# Helix and Loop Contacts of a Minibinder on a DUF2147 Domain-Containing Protein

## The binding surface and the starting design

The most distinctive feature of this site is an exposed phenylalanine, held in a loop at the margin of a sheet. Beside it lie strands that offer small and aliphatic side chains, several arginines and a good deal of accessible backbone. The target was a DUF2147 domain-containing protein from a Bacteroidales bacterium, and the binder was a 64-residue minibinder.

Target sequence: MKLKCISRLLSAALTLVLALPYITYGQDLPENEILGFWVDERGETRSEFYRNEDGTFCAKVLWHVDPKKQDRINLVFIKGMHYNASDNTWTTSYMYSPDHRLTARGTLWIKDGVLYVKGRKFGISATRRFFRAE

Starting binder sequence: QSEDEEESAKKILREMINWVKFVLDIYFNQSPEDGEDEEEKEKKMKFLERLLKFLEKLYKKLFG

Predicted complex (target, then binder):
Amino acid sequence: MKLKCISRLLSAALTLVLALPYITYGQDLPENEILGFWVDERGETRSEFYRNEDGTFCAKVLWHVDPKKQDRINLVFIKGMHYNASDNTWTTSYMYSPDHRLTARGTLWIKDGVLYVKGRKFGISATRRFFRAE
Amino acid sequence: QSEDEEESAKKILREMINWVKFVLDIYFNQSPEDGEDEEEKEKKMKFLERLLKFLEKLYKKLFG
């Protein structure tokens, strides 16, 4: 009787202890802050930032407001992105704009919960803002 | 051989034009960046508009 109750309590406590770290592990690393869902400032696209099987970060379009641009859904527009701990940025040589059929170098950072996406080509830069979504 | 080089130069110039247009579209549709006021944004836009006009004239002169 008492030994069986103690075994059940130890089992439950061990399960709880083992489960707690898994809740937070994906959120503890600075490089993983970019993961998840983001909407651009104008509300035109919803995108998923994810880690590819090769260890790099990627992004794909999940939703587009324009009914003429539904072919963009599942387009991977960022590939081969790496985290840089020295300045807390993510960088890639492949950031694709389907509207202009252009690739550019990308530099991304997060500040105050806002994702900044800077494209650079021909020495000219522009930065867009994305907001976290569900 | 020289035709391949001309086609490469034409393609690069077209890409430059398209990139400048893309950046202008971003600035036109976006509020100023952090630490940037409307005057700084307008100066950037004016520079890019002049650059675009120059690149389009150059494209026409060389390949039009």

All structures and outcomes here were computed; no binding was measured.

The loop phenylalanine is the target's Phe122. In the starting model, helix 1 of the binder crossed the site. Its Trp19 covered the target's Leu102, Ala104, Gly119, Arg120, Lys121, Phe122 and Ile124, and its side chain hydrogen-bonded to the backbone of Lys121 and Ile124. Glu15 and Met16 lay against Phe122, while Val23, Ile26 and Tyr27 followed the strand around Ala126. The loop after the helix met Thr127 and Arg129. Each mutant below was compared with the parent, the best design up to that point.

## Helix 1 across His100, Phe122 and Ala126

The substitution F22Y changed a helix 1 residue whose ring lay against the target's His100. As a result of F22Y, affinity toward the target was predicted to be neither gained nor lost, and the parent was retained. Tyr22 kept the contact with His100. The two side chains are aromatic and similar in size, which probably explains the close match; the added hydroxyl found no new partner.

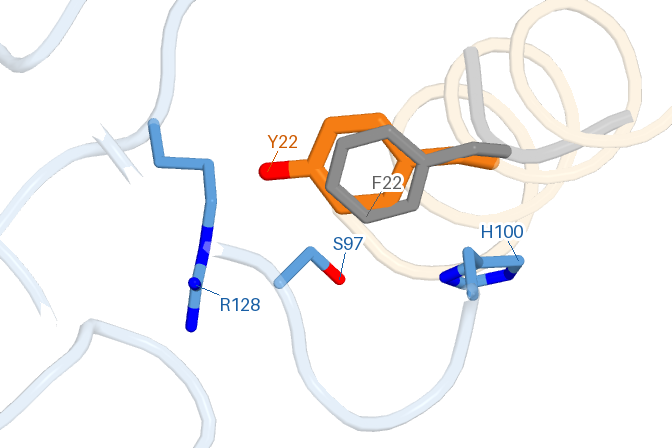
Close-up of F22Y, with the old side chain in gray, the new one in orange and the target's Ser97, His100 and Arg128 in blue. In every panel, a dashed line is a polar contact in that particular model; a bond that most other predictions lack is treated as absent in the text.

I26F altered a helix 1 residue that packed against the target's Ala126 and Arg128. Following I26F, binding to the target was predicted to be severely reduced, and the parent stayed in place. The model did not settle on a reliable placement for this mutant, so its contacts could not be compared. A plausible reason is that the larger aromatic ring did not fit where isoleucine had.

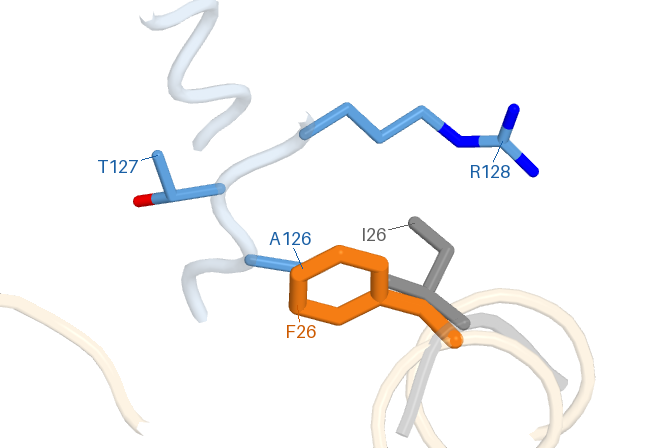
Close-up of I26F near the target's Ala126, Thr127 and Arg128.

M16Y replaced a helix 1 methionine that rested on the target's Phe122. Introducing M16Y into the binder was predicted to keep its affinity for the target, and the parent was unchanged. Tyr16 still packed against Phe122. An aromatic ring can probably meet another ring about as well as the flexible, nonpolar methionine did.

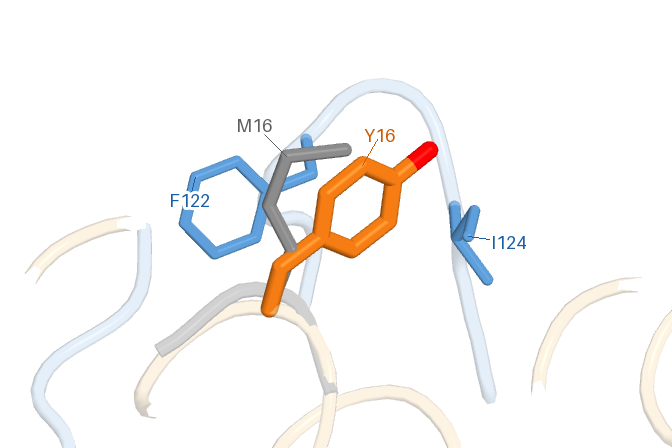
Close-up of M16Y near the target's Phe122 and Ile124.

F22I returned to the helix 1 position facing the target's His100, this time exchanging the aromatic ring for a smaller aliphatic chain. With F22I, the binder was predicted to grip the target better, so this substitution was carried forward into a new parent. Ile22 kept His100 and added the target's Leu102, whereas the binder's Glu15 gave up its own contact with Leu102. The likely gain was an aliphatic match to leucine in place of a charged residue's contact.

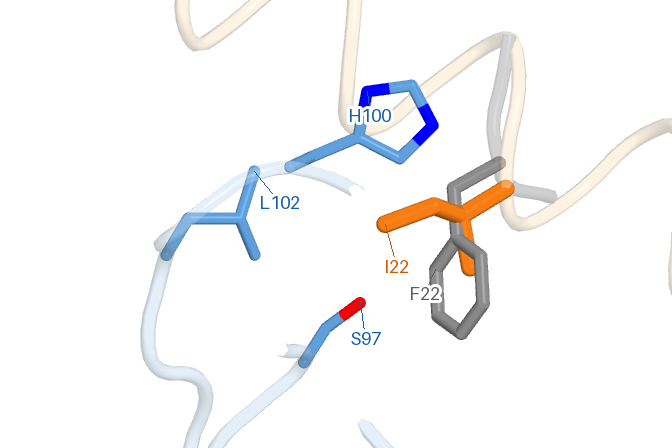
Close-up of F22I near the target's Ser97, His100 and Leu102.

I26K placed a long, positively charged side chain where Ile26 had packed on the target's Ala126 and Arg128. The computed result for I26K on the target was a probable impairment, and a large one; the parent was kept. Again no dependable placement emerged, leaving no contacts to compare. Lysine's charge was probably ill suited to a nonpolar contact beside an arginine of like charge.

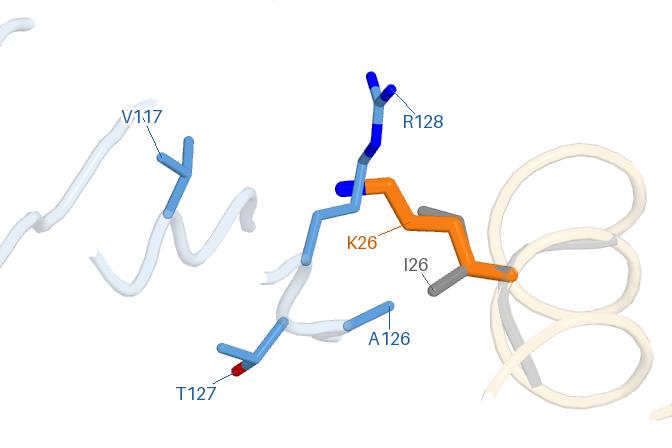
Close-up of I26K, with the mutant laid onto the earlier design's pose, near the target's Val117, Ala126, Thr127 and Arg128.

M16N exchanged the same methionine that lay on the target's Phe122 for a shorter, polar amide. M16N was predicted to be strongly unfavorable for binding, and the parent was retained. Asn16 remained against Phe122, but the binder's Gln30, in the loop, lost its packing on the target's Arg129. Asparagine probably offered the phenylalanine a poorer nonpolar surface, though these modest contact changes do not fully account for so large a drop.

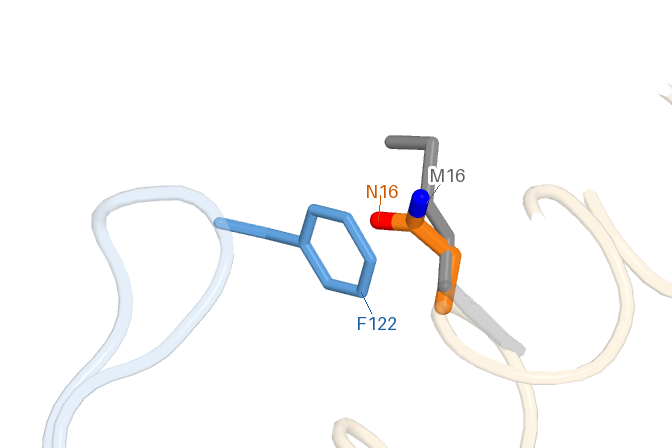
Close-up of M16N near the target's Phe122.

E15V removed the charge from a helix 1 residue that, in the parent, packed on the target's Phe122. As a result of E15V, affinity toward the target was predicted to be lost, and the parent was kept. Val15 actually touched more of the target, reaching Leu102 and Lys121 as well as Phe122, while the binder's Gln30 lost its packing on Arg129. The local contacts do not explain the decline.

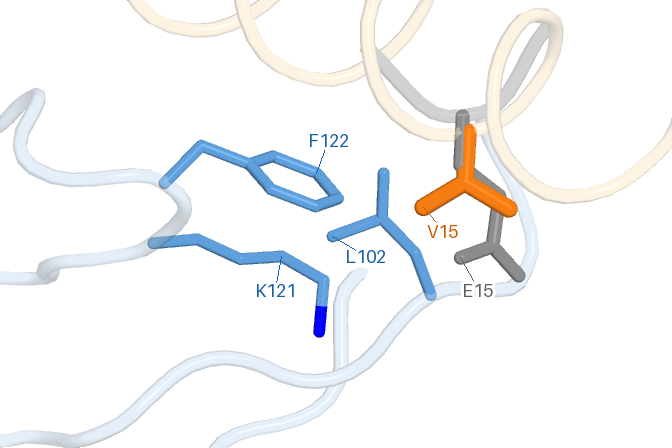
Close-up of E15V near the target's Leu102, Lys121 and Phe122.

## Position 28 and the loop beside Arg129

F28E exchanged an aromatic residue of helix 1 for a charged one; Phe28 had no lasting contact with the target. Following F28E, binding to the target was predicted to be unaltered, and the parent stayed as it was. Glu28 made no lasting contact either. The position probably tolerated such a drastic change in chemistry because it lay outside the interface.

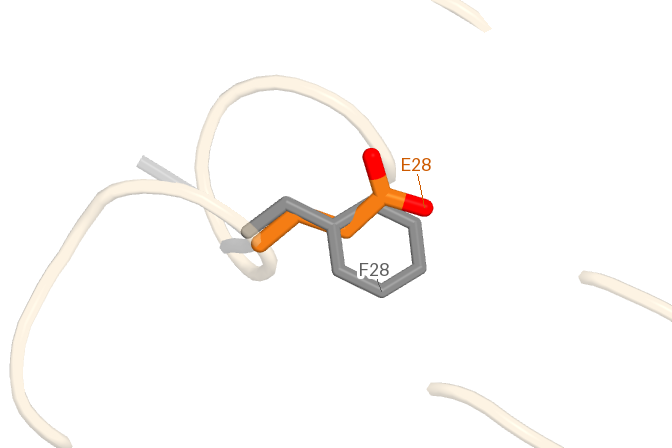
Close-up of F28E, where no target residue is close enough to be drawn.

S31Y changed a loop residue that hydrogen-bonded with the target's Glu41 and, through its own backbone, with the target's Arg129. Introducing S31Y into the binder was predicted to lower its affinity for the target, and the parent was retained. Tyr31 packed on Arg129 but lost both hydrogen bonds. The neighboring Gln30 also lost its side-chain hydrogen bond to the backbone of Thr127 and its packing on Arg129. The bulk of tyrosine was probably hard to accommodate in this loop.

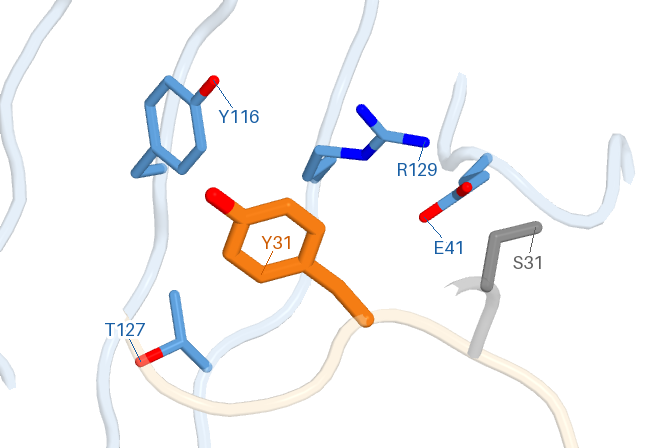
Close-up of S31Y, with the old binder laid onto the new pose, near the target's Glu41, Tyr116, Thr127 and Arg129.

S31P tested a compact, rigid residue in place of the same serine, with its hydrogen bonds to the target's Glu41 and Arg129. With S31P, the binder was predicted to grip the target about the same, so the parent did not change. Pro31 made only slight contact with Arg129, and Gln30 lost the same two interactions as in the tyrosine mutant. Those losses alone therefore cannot explain the poorer prediction for S31Y, while proline's smaller size may have made it easier to accept.

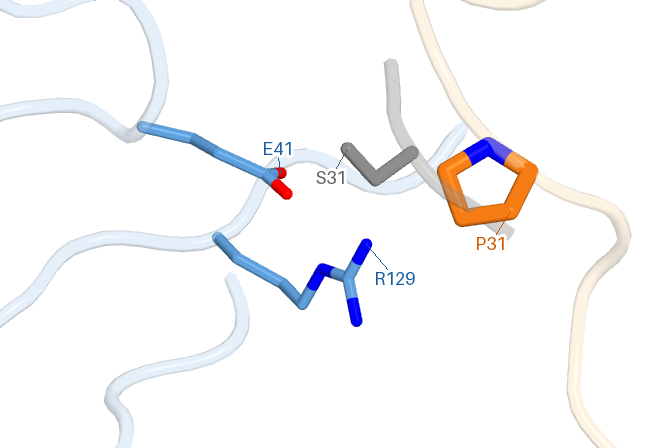
Close-up of S31P near the target's Glu41 and Arg129.

## The center of helix 1

W19H replaced the broad tryptophan at the heart of the interface. Trp19 had packed across the target's Leu102, Ala104, Gly119, Arg120, Lys121, Phe122 and Ile124, and its side chain had hydrogen-bonded to the backbone of Lys121 and Ile124. On the target, W19H was computed to be a probable impairment of large size, and the parent was kept. The mutant had no trustworthy placement from which to read contacts. Histidine's smaller, more polar ring probably could not replace so much nonpolar coverage.

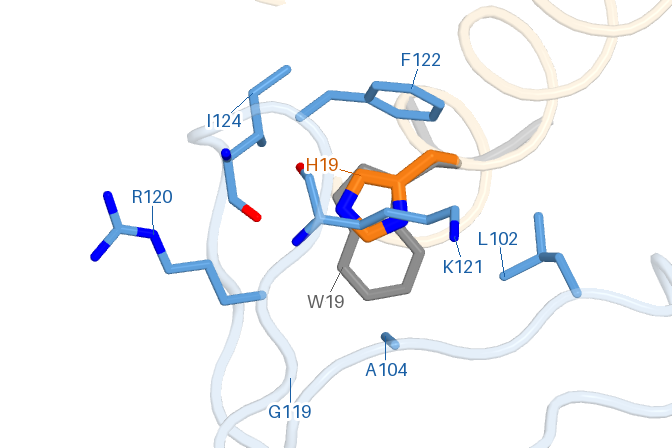
Close-up of W19H, with the mutant laid onto the earlier design's pose, near the target's Leu102, Ala104, Gly119, Arg120, Lys121, Phe122 and Ile124.

Y27D replaced a large aromatic side chain with a short acidic one. Tyr27 had packed on the target's Ala126 and used its side chain to hydrogen-bond to the backbone of Ser125. Y27D was predicted to be favorable for binding, and it was carried forward with F22I in a new parent. Asp27 itself only grazed Ala126, but contacts appeared elsewhere: Val23 packed on Ser125, Glu33 hydrogen-bonded to Tyr116, and the side chain of Lys44, in helix 2, hydrogen-bonded to the backbone of Ser125. The smaller residue may have made room for these neighbors.

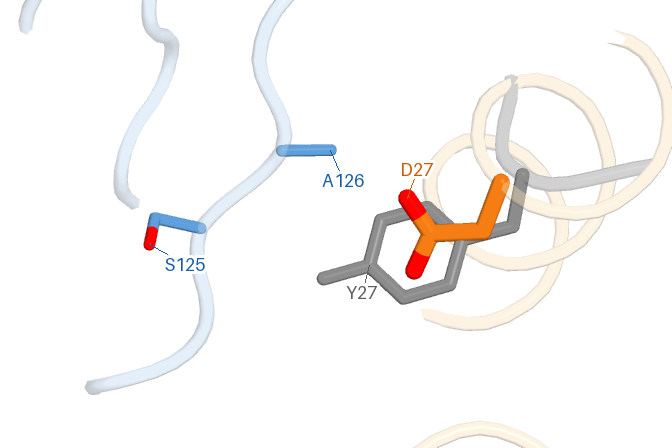
Close-up of Y27D near the target's Ser125 and Ala126.

I22F restored the original phenylalanine in the new parent, where Ile22 touched the target's His100 and Leu102. As a result of I22F, affinity toward the target was predicted to be lost, and the parent kept its isoleucine. Phe22 held on to His100 but not Leu102, which Glu15 contacted instead. This mirrored the earlier F22I exchange and supports the inference that an aliphatic side chain suits this spot better.

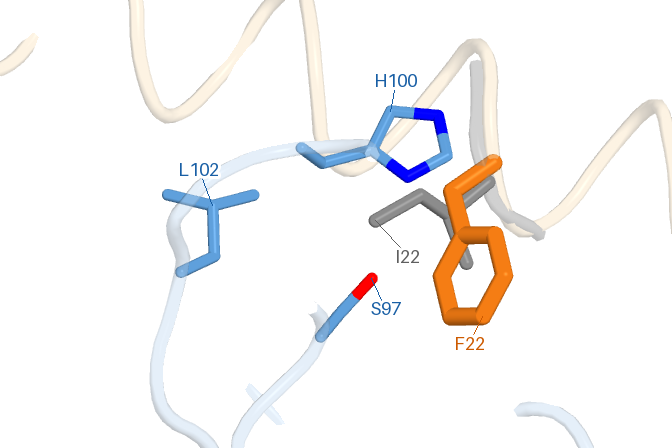
Close-up of I22F near the target's Ser97, His100 and Leu102.

I26V made a small reduction in the aliphatic side chain that packed on the target's Ala126 and Arg128. Following I26V, binding to the target was predicted to be unaltered, and the parent was retained. Val26 preserved both contacts. Valine is close to isoleucine in shape and polarity, which probably accounts for the result.

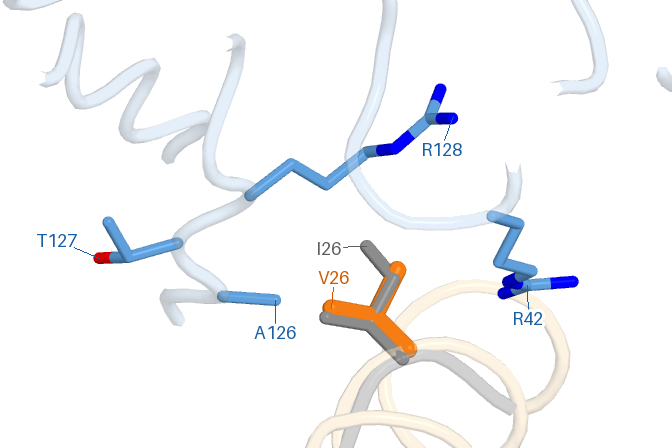
Close-up of I26V near the target's Arg42, Ala126, Thr127 and Arg128.

V23S placed a small polar residue where Val23 had packed on the target's Ile124, Ser125 and Ala126. Introducing V23S into the binder was predicted to lower its affinity for the target greatly, so the parent was kept. Ser23 made only glancing contact with those three residues, and the binder's Ile26 lost its packing on Ala126. Serine probably supplied too little nonpolar surface for this part of the strand.

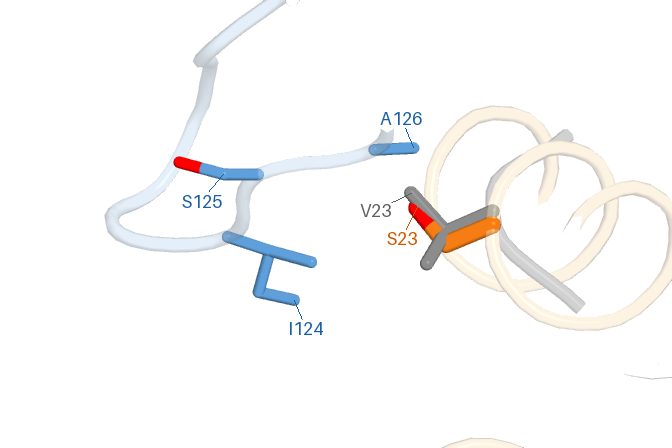
Close-up of V23S near the target's Ile124, Ser125 and Ala126.

## The loop at Thr127 and the helix edge at Phe122

Q30Y changed the loop glutamine whose side chain hydrogen-bonded to the backbone of the target's Thr127 and packed on Arg129. With Q30Y, the binder was predicted to grip the target worse, and the parent remained. Tyr30 only brushed Thr127. Elsewhere in the binder, Val23 lost its packing on Ser125, Ser31 its backbone hydrogen bond to Arg129, and Glu33 its hydrogen bond to Tyr116. The bulky ring probably fitted this loop less well than the amide.

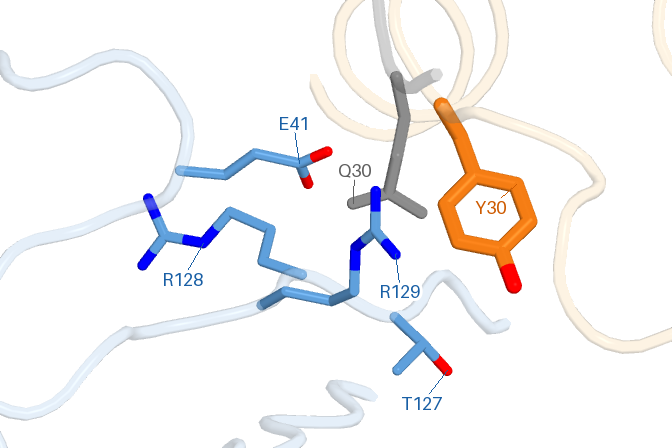
Close-up of Q30Y near the target's Glu41, Thr127, Arg128 and Arg129.

P32N replaced a loop proline that, in the parent, made only marginal contact with the target's Arg129. The computed verdict on P32N against the target was a probable wash, and the parent was unchanged. Asn32 had no lasting contact with the target. With so little contact to lose, the position was probably indifferent to this exchange.

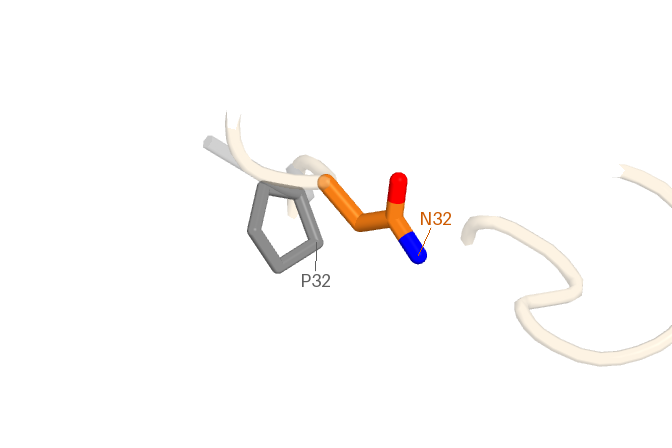
Close-up of P32N, where no target residue is close enough to be drawn.

E15S shortened the helix 1 glutamate that packed on the target's Phe122 and removed its charge. E15S was predicted to be neutral for binding, and the parent was retained. Ser15 still packed on Phe122. The glutamate's negative charge was therefore probably not essential, which also means that losing it cannot by itself explain the decline seen with E15V.

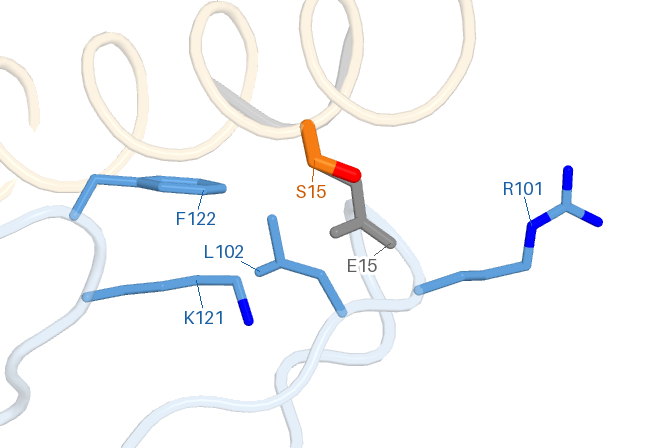
Close-up of E15S near the target's Arg101, Leu102, Lys121 and Phe122.

E15K reversed the charge at the same position, where Glu15 packed on the target's Phe122. As a result of E15K, affinity toward the target was predicted to be lost, and the parent stayed in place. Lys15 kept the contact with Phe122, so the contacts themselves show no difference. Repulsion from the target's nearby Lys121, which is also positively charged, is a possible reason.

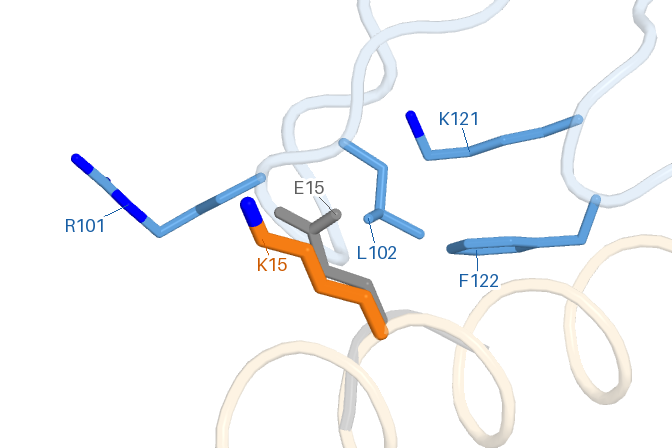
Close-up of E15K near the target's Arg101, Leu102, Lys121 and Phe122.

## The final design

The best design overall was the starting binder carrying F22I + Y27D, and it was predicted to bind better than the start.

Final binder sequence: QSEDEEESAKKILREMINWVKIVLDIDFNQSPEDGEDEEEKEKKMKFLERLLKFLEKLYKKLFG

In its model, Trp19 kept its broad coverage and both side-chain hydrogen bonds to the target's backbone. Ile22 touched the target's His100 and Leu102, and Val23 and Ile26 followed the strand from Ile124 to Arg128. Charged residues worked around this core: the binder's Asp25 formed a salt bridge with Arg42, Glu33 formed one with Arg129 and a hydrogen bond with Tyr116, and Lys44 reached the backbone of Ser125.

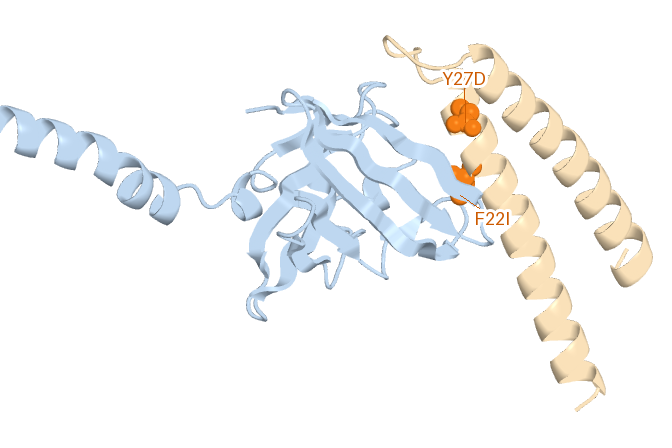
The whole final complex, with the target in pale blue, the binder in pale orange and the side chains that differ from the start as orange spheres.

## What this target wants from a binder

The predictions favor a nonpolar stripe along helix 1. Position 19 carries its center and calls for a large aromatic residue: tryptophan served well, and histidine did not. Position 22 favors aliphatic isoleucine over phenylalanine, a preference seen in both directions of the exchange; tyrosine was no better than phenylalanine. Position 23 needs valine's nonpolar surface rather than serine. Position 26 accepts isoleucine or valine, but neither a bulky phenylalanine nor a charged lysine.

At the edge near Phe122, position 16 favors methionine or tyrosine over asparagine. Position 15 accepts glutamate or serine; lysine and valine are best avoided, although the reason for valine's poor showing remains unclear.

Position 27 favors a short aspartate over tyrosine, perhaps because it leaves room for neighboring contacts. In the loop, glutamine at position 30 and serine or proline at position 31 are preferred, and tyrosine is unfavorable at either. Positions 28 and 32 tolerated the changes tried and seem to matter little. The polar contacts of Asp25, Glu33 and Lys44 look useful in the model, but no substitution tested them directly.